The target is a Viral_Rep domain-containing protein from Onchocerca, and the sequence here may represent a single domain. Its site is a set of beta strands bearing aromatic and polar side chains, bordered by loops that carry both positive and negative charges.

Target sequence: MTTSGNNTSSRAKRWVLTVFDVDNFNSNLIQTIGNGIAYAIIGKETCPTTGRQHLQCFLKFNSPVRFSTLQAKIPRGTHIESAKGTNFQNFKYCSKEAIQEEIGTRPIEPKKRKSEIQ

The starting design, a 67-residue minibinder: MTDEERDIVLRLLANALRYLERPGDPARNRKIAAGFLDFAIRFLVTGEPPPASLLRPAGADDDEEAQ

Modelled complex:
């Protein structure tokens, strides 16, 4: 078994989801995936013109999870990416409107861009 | 509007149409297509870029299409 990470059989600990089937996705479902959640946030966003909602979710698992395992357990039509950027950047992206649910310890902003006071 | 911004909107619209034409569950397909349209609207209104996965060409790596 090779895990080169260049196809849909890739494994990763961190994932970003865009969920259109909002009524069938929640923290209970997330906790059924893989071997446990280190951190998760489900943001709920509303289209300003139509009022229709979608979810932006960032998942960090305790151990790597395959793309196919994740895809099989979440609503069909959910878009899945391995997460890029820091844990904090993904938290900010998913929390820019309403936070529906949050599991685990919220990431802390790394202080590398500006002169640090600390 | 830059050429890159126009391309983002066109990709979202094309993918929405692709889902409307997909065989299978029409209620699910409508829901997904509406999602793509909502992201195009959000981008035009707020400037927020959509998630990168929504910009991939429709059907390029779809596991959900029955081919």
């Amino acid at each position: 078994m090779t895990t080169s990470g260049n196809n849909t059989s890739s494994r990763a600990k961190r994932w970003v989801l865009t969920v259109f089937d909002v009524d069938n996705f929640n923290s209970n479902l997330i906790q059924t995936i893989g071997n446990g959640i280190a951190y998760a946030i489900i943001g709920k966003e509303t289209c300003p013109t139509t009022g229709r909602q979608h979810l932006q979710c960032f998942l960090k698992f305790n151990s790597p999870v395959r793309f196919s395992t994740l895809q099989a357990k979440i609503p069909r039509g959910t878009h899945i990416e391995s997460a890029k950027g820091t844990n904090f950047q993904n938290f900010k992206y998913c929390s820019k409107e309403a936070i529906q649910e949050e599991i685990g310890t919220r990431p802390i902003e790394p202080k590398k861009r500006k002169s640090e006071i600390q | 509007m830059t050429d890159e911004e126009r391309d983002i909107v066109l990709r979202l619209l094309a993918n929405a149409l692709r889902y409307l034409e997909r065989p299978g569950d029409p209620a699910r397909n409508r829901k997904i297509a509406a999602g793509f349209l909502d992201f195009a609207i959000r981008f035009l209104v707020t400037g927020e870029p959509p998630p990168a996965s929504l910009l991939r060409p429709a059907g390029a790596d779809d596991d959900e299409e029955a081919q």

All structures and binding effects described here are predicted by computation; none has been measured. Each variant is made from the baseline, the best design so far, and compared with it. Residues belong to the binder unless marked as the target's.

The variant p.Glu48Asp/p.Pro49Val/p.Pro51Lys/p.Ser53Ala is expected to reduce affinity greatly. In the baseline's loop, Glu48 forms a salt bridge with target Lys96, and Ser53 hydrogen-bonds to target Glu81. A shorter acid and a missing hydroxyl could weaken these links, although the variant cannot be placed reliably.

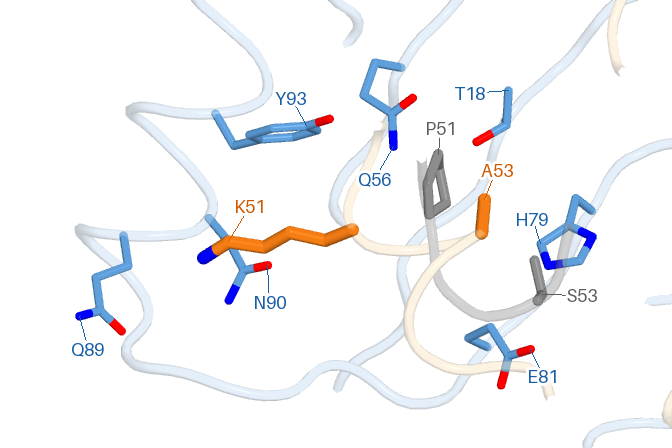
The p.Ser53Ala/p.Pro51Lys replacements, with old side chains gray, new ones orange, and target residues including His79, Glu81 and Tyr93 blue. Throughout, dashed lines are the polar contacts of just the one model drawn; only those that persist from model to model count as bonds in the text.

The pair p.Arg42Tyr/p.Pro51Arg is computed to be unfavorable. Arg42, in the second helix, pairs with target Glu97 and hydrogen-bonds to the backbone of target Thr46, whereas Pro51 only grazes the site. Losing the charge at 42 may matter, but the new arrangement is uncertain.

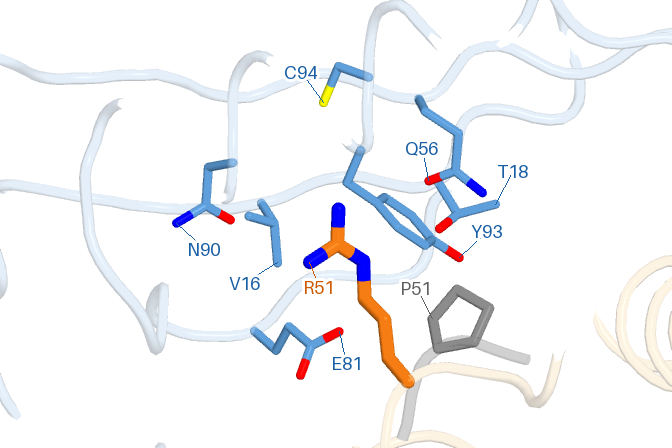
The p.Pro51Arg replacement with target Val16, Glu81 and Tyr93.

A large loss of affinity is expected from p.Asp38Asn/p.Phe39Trp/p.Ile41Leu/p.Glu64Ala. In the second helix, Asp38 forms a salt bridge with target Arg52, and Phe39 rests against target Thr18, Phe20 and His54. Asparagine lacks the charge and tryptophan may fit poorly, though no dependable structure shows this.

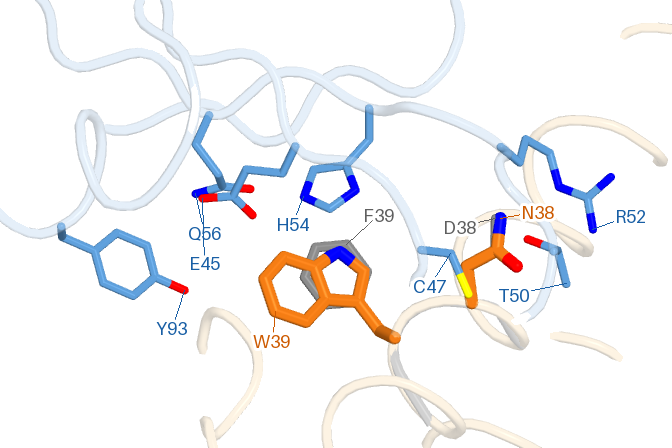
The p.Phe39Trp/p.Asp38Asn replacements, overlaid on the baseline pose, with target Thr50, Arg52 and His54.

The variant p.Lys31Ile/p.Phe36Asn/p.Asp38Gln/p.Arg42His is expected to reduce affinity. It removes the second helix's charged partners for target Asp21, Arg52 and Glu97. Its binding mode is unresolved, but poorer charge complementarity is a plausible cause.

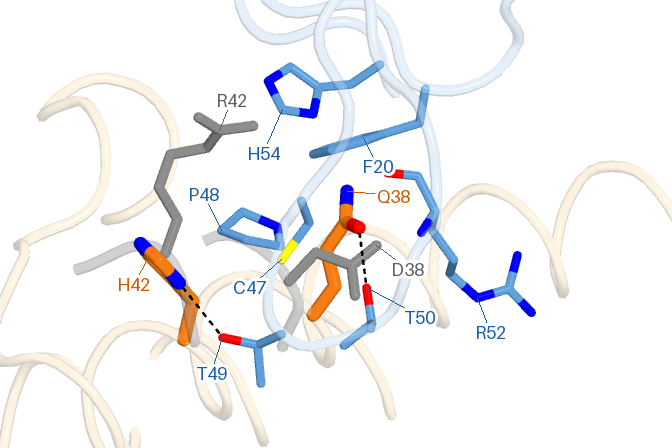
The p.Asp38Gln/p.Arg42His replacements with target Cys47, Thr50 and Arg52.

For p.Ala52Asn/p.Ser53Lys, the computed effect is strongly unfavorable. Both original loop residues hydrogen-bond through their backbones to target Glu81, and Ser53 also lies against target His79. Larger side chains may prevent this close approach; the variant's own contacts are unclear.

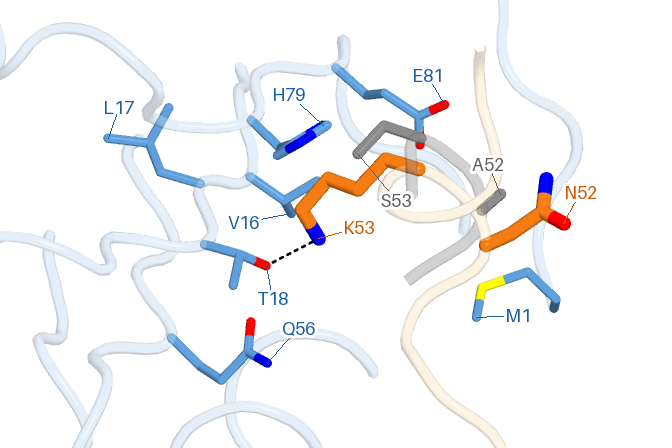
The p.Ser53Lys/p.Ala52Asn replacements with target His79 and Glu81.

Affinity is expected to fall sharply with p.Ala34Ile/p.Phe39Ile/p.Arg42Leu/p.Leu54Met. In the baseline, Phe39 and Leu54 together cover target Thr18 and Phe20. No trustworthy complex emerges despite the nonpolar replacements, which may reflect a need for particular shapes, the loss of Arg42's charge, or both.

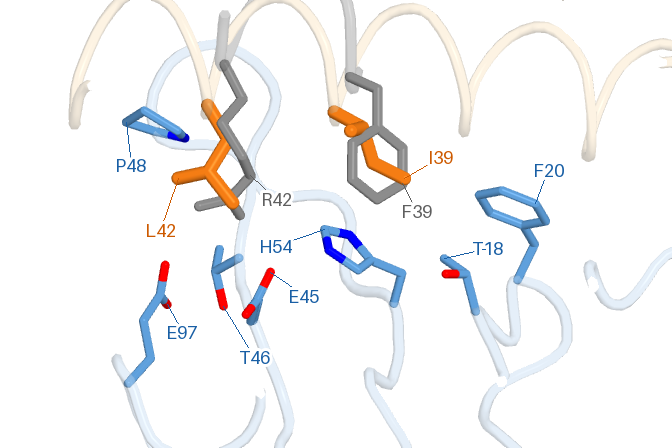
The p.Arg42Leu/p.Phe39Ile replacements with target Phe20, His54 and Glu97.

The combination p.Arg28Leu/p.Ile32Lys/p.Phe36Lys/p.Asp38Asn is computed to be highly unfavorable. Lysines replace the nonpolar groups that meet target Phe20 and His79, and target Arg52 loses its acidic partner. Burying charge is costly, but without a credible pose that explanation remains tentative.

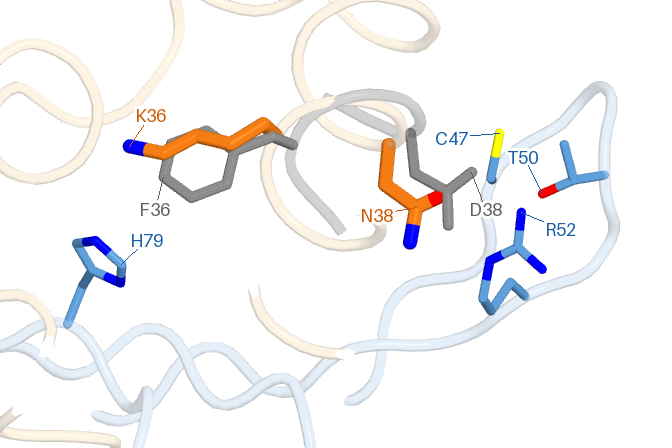
The p.Asp38Asn/p.Phe36Lys replacements, overlaid on the baseline pose, with target Arg52 and His79.

Reduced affinity is expected for p.Tyr19Phe/p.Asp63His. Tyr19, in the first helix, only brushes target His79, and Asp63, in the third, has no persistent partner. The variant's placement is uncertain, and these contacts do not explain the result.

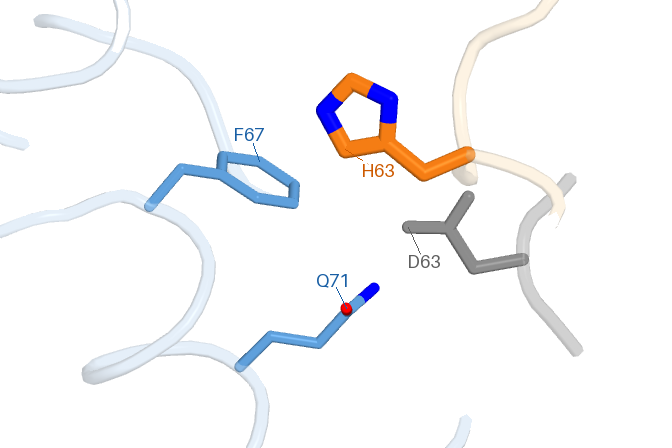
The p.Asp63His replacement with target Phe67 and Gln71.

The variant p.Ile32Ala/p.Ala34Thr/p.Glu48Tyr/p.Asp63Leu is expected to reduce affinity substantially. It trims the side chain against target Phe20, enlarges the one against target Arg52, and removes the acid paired with target Lys96. Any of these could contribute, and no reliable geometry distinguishes them.

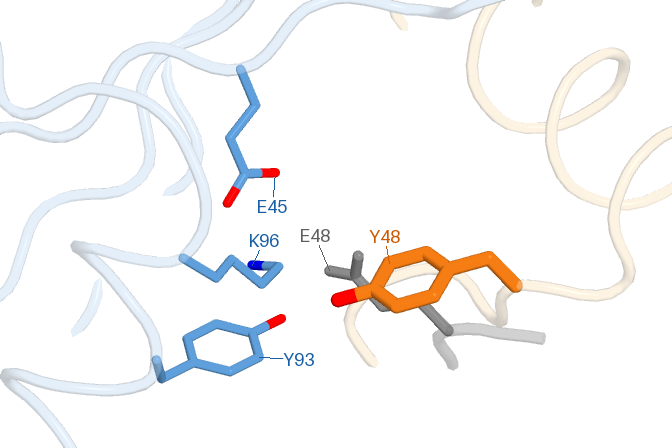
The p.Glu48Tyr replacement with target Glu45, Tyr93 and Lys96.

The loop variant p.Ala52Glu/p.Leu54Tyr is computed to be very unfavorable. Ala52 bonds to target Glu81, which could repel a glutamate. Tyrosine may also be too bulky for Leu54's place among target Thr18, Phe20 and His79. Both inferences rest on the baseline, since the variant's pose is doubtful.

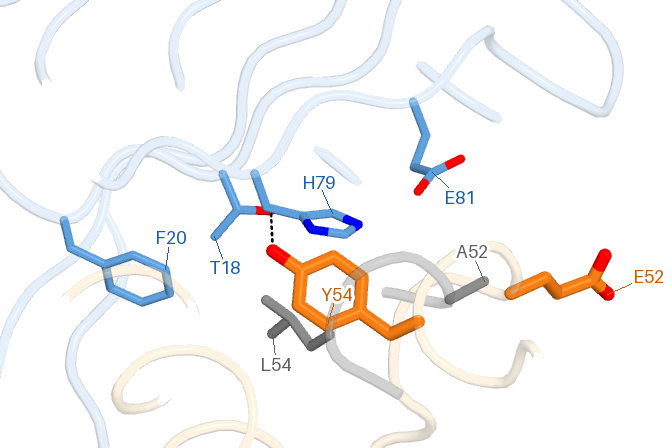
The p.Leu54Tyr/p.Ala52Glu replacements with target Thr18, Phe20, His79 and Glu81.

With p.Lys31Gln/p.Gly35Asp/p.Phe39Asp/p.Leu54Phe, expected affinity drops steeply. Gly35 and Phe39 lie by target Phe20, an unpromising neighbor for carboxylates, and glutamine cannot keep Lys31's salt bridge to target Asp21. This may explain why no convincing complex is predicted.

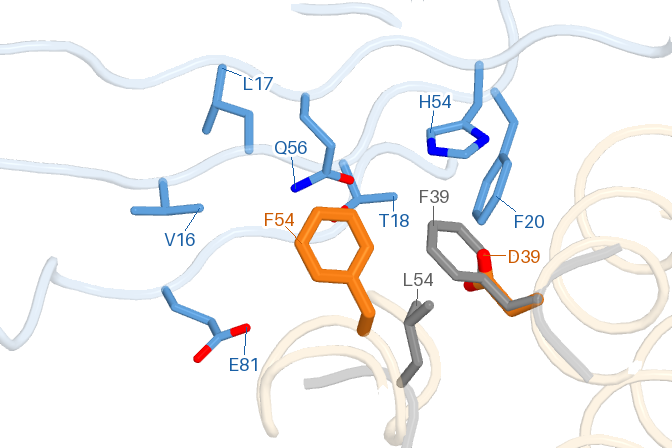
The p.Leu54Phe/p.Phe39Asp replacements, overlaid on the baseline pose, with target Thr18, Phe20 and His54.

The variant p.Arg28Gln/p.Ile32Ser/p.Phe36Leu/p.Pro51Arg is expected to enhance affinity greatly and becomes the baseline. Gln28 stays against target Arg76, now without a like charge, and adds a hydrogen bond to target Asp21. Ser32 largely withdraws from target Phe20, while Leu36 settles against that ring, where Phe36 had met target His79. Arg51 lies against target Val16, Glu81 and Tyr93, making fuller contact than proline did.

Elsewhere, Tyr19 gains a hydrogen bond to target His79 and Arg56 one to the backbone of target Ile80, although Arg22 approaches the similarly charged target Arg76. No single replacement can take the credit; p.Pro51Arg also occurs in the unfavorable pairing with p.Arg42Tyr.

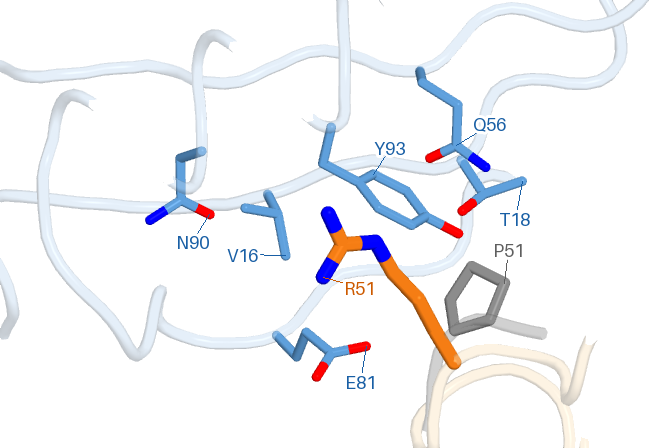
The p.Pro51Arg replacement with target Val16, Gln56, Glu81 and Tyr93.

A strongly unfavorable effect is computed for p.Tyr19Val/p.Pro23Asp/p.Ala34Glu/p.Asp38Pro. Positions 34 and 38 let go of target Arg52, Val19 lacks tyrosine's hydrogen bonds, and Asp23 makes only glancing contacts. The binder shifts, pairing Arg18 with target Glu81 but separating Lys31 from target Asp21. Proline may distort the second helix as well as removing its charge at 38.

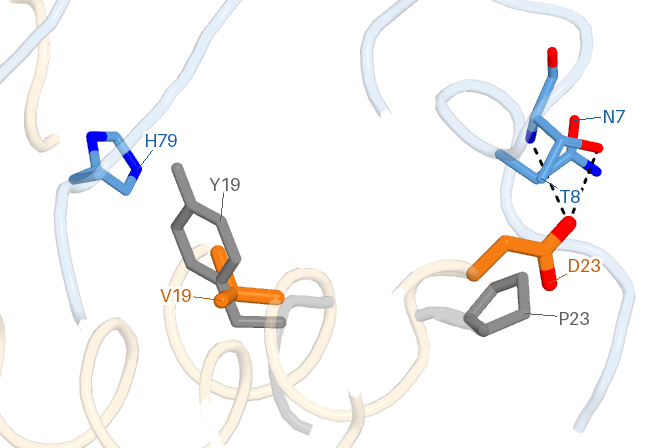
The p.Pro23Asp/p.Tyr19Val replacements, with the old binder overlaid on the new pose, and target Asn7, Thr8 and His79.

The pair p.Asp38Asn/p.Arg42His is expected to reduce affinity sharply. Asn38 keeps the hydrogen bond to target Thr50 but loses the salt bridge to target Arg52. His42 hydrogen-bonds to target Thr49, giving up arginine's links to target Thr46 and Glu97. The bridge from Glu48 to target Lys96 also disappears. New neutral contacts apparently fail to compensate for the lost ion pairs.

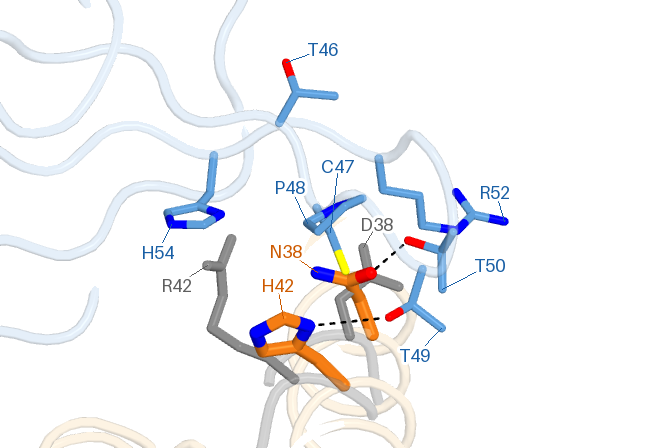
The p.Asp38Asn/p.Arg42His replacements with target Thr49, Thr50 and Arg52.

For p.Asp38His/p.Phe39Tyr, the computed result is highly unfavorable. Histidine removes the negative charge facing target Arg52, and tyrosine adds a hydroxyl where Phe39 meets target Thr18, Phe20 and His54. Either could be responsible, and the new contacts cannot be assigned with confidence.

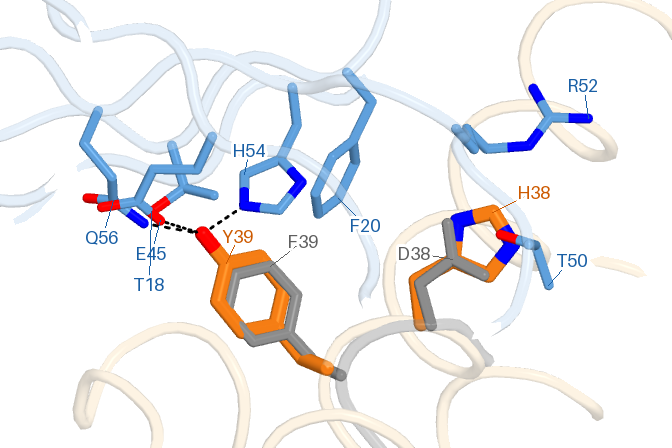
The p.Phe39Tyr/p.Asp38His replacements with target Phe20, Arg52 and His54.

Much lower affinity is expected from p.Gln28Arg/p.Arg51Tyr. Tyr51 retains arginine's packing partners and adds a hydrogen bond to target Asn90, but offers no positive charge near target Glu81. Arg28 loses the hydrogen bond to target Asp21 and returns a cation beside target Arg76. Electrostatics may outweigh the added contact.

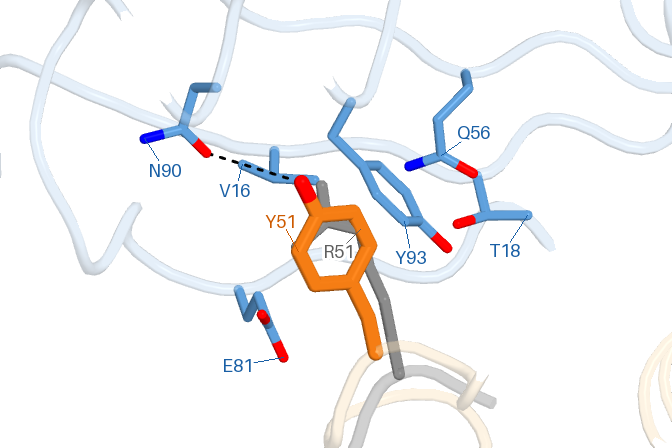
The p.Arg51Tyr replacement with target Glu81, Asn90 and Tyr93.

The variant p.Tyr19Ser/p.Gly24Ala is computed to be favorable and is carried forward. Ser19 gives up tyrosine's hydrogen bonds to target Gly77 and His79, while the backbone of Ala24, in a loop, bonds to target Arg76, which glycine only skimmed. Ala58 now rests on target Gly77 and His79, and Arg56's backbone bonds to the latter, though Glu48 loses its salt bridge. Removing the ring may let these loop residues approach, but neither replacement is tested alone.

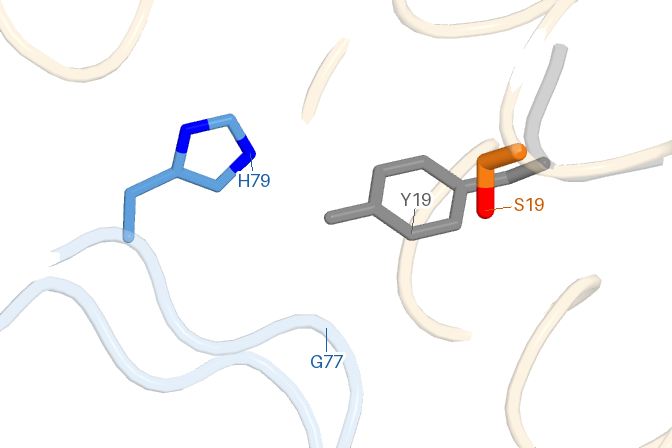
The p.Tyr19Ser replacement with target Gly77 and His79.

The best design overall is therefore p.Tyr19Ser/p.Gly24Ala/p.Arg28Gln/p.Ile32Ser/p.Phe36Leu/p.Pro51Arg, with a confidently modelled interface and much higher expected affinity than the starting design.

Its sequence: MTDEERDIVLRLLANALRSLERPADPAQNRKSAAGLLDFAIRFLVTGEPPRASLLRPAGADDDEEAQ

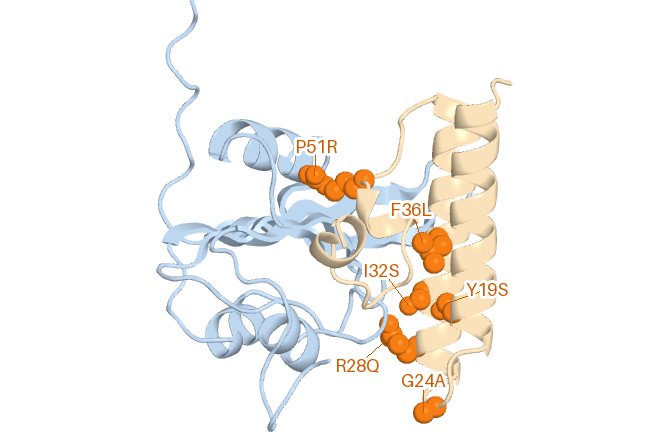
The final complex, with the target pale blue, the binder pale orange, and side chains that differ from the start as orange spheres.

The predictions favor a binder that covers target Phe20 and its neighbors with well-fitted nonpolar side chains: Phe39 and Leu54, supported by Leu36. Around them, Asp38 supplies an acid for target Arg52 and Thr50, Lys31 a base for target Asp21, and Ser53 a small hydrogen-bonding partner for target Glu81. They also favor, as parts of combined changes, neutral Gln28 beside target Arg76, long cationic Arg51 against target Val16, Glu81 and Tyr93, and small residues at 19, 24 and 32, with loop backbones bonding to target Arg76 and His79.

The changes to avoid, each inferred from variants with several replacements, are removing the charge at 31 or 38, reshaping Phe39 or Leu54, replacing Ser53, and placing new charges against target Phe20. Arg42 is also best retained: every variant replacing it is computed to be unfavorable, although it is not among the final design's main contacts.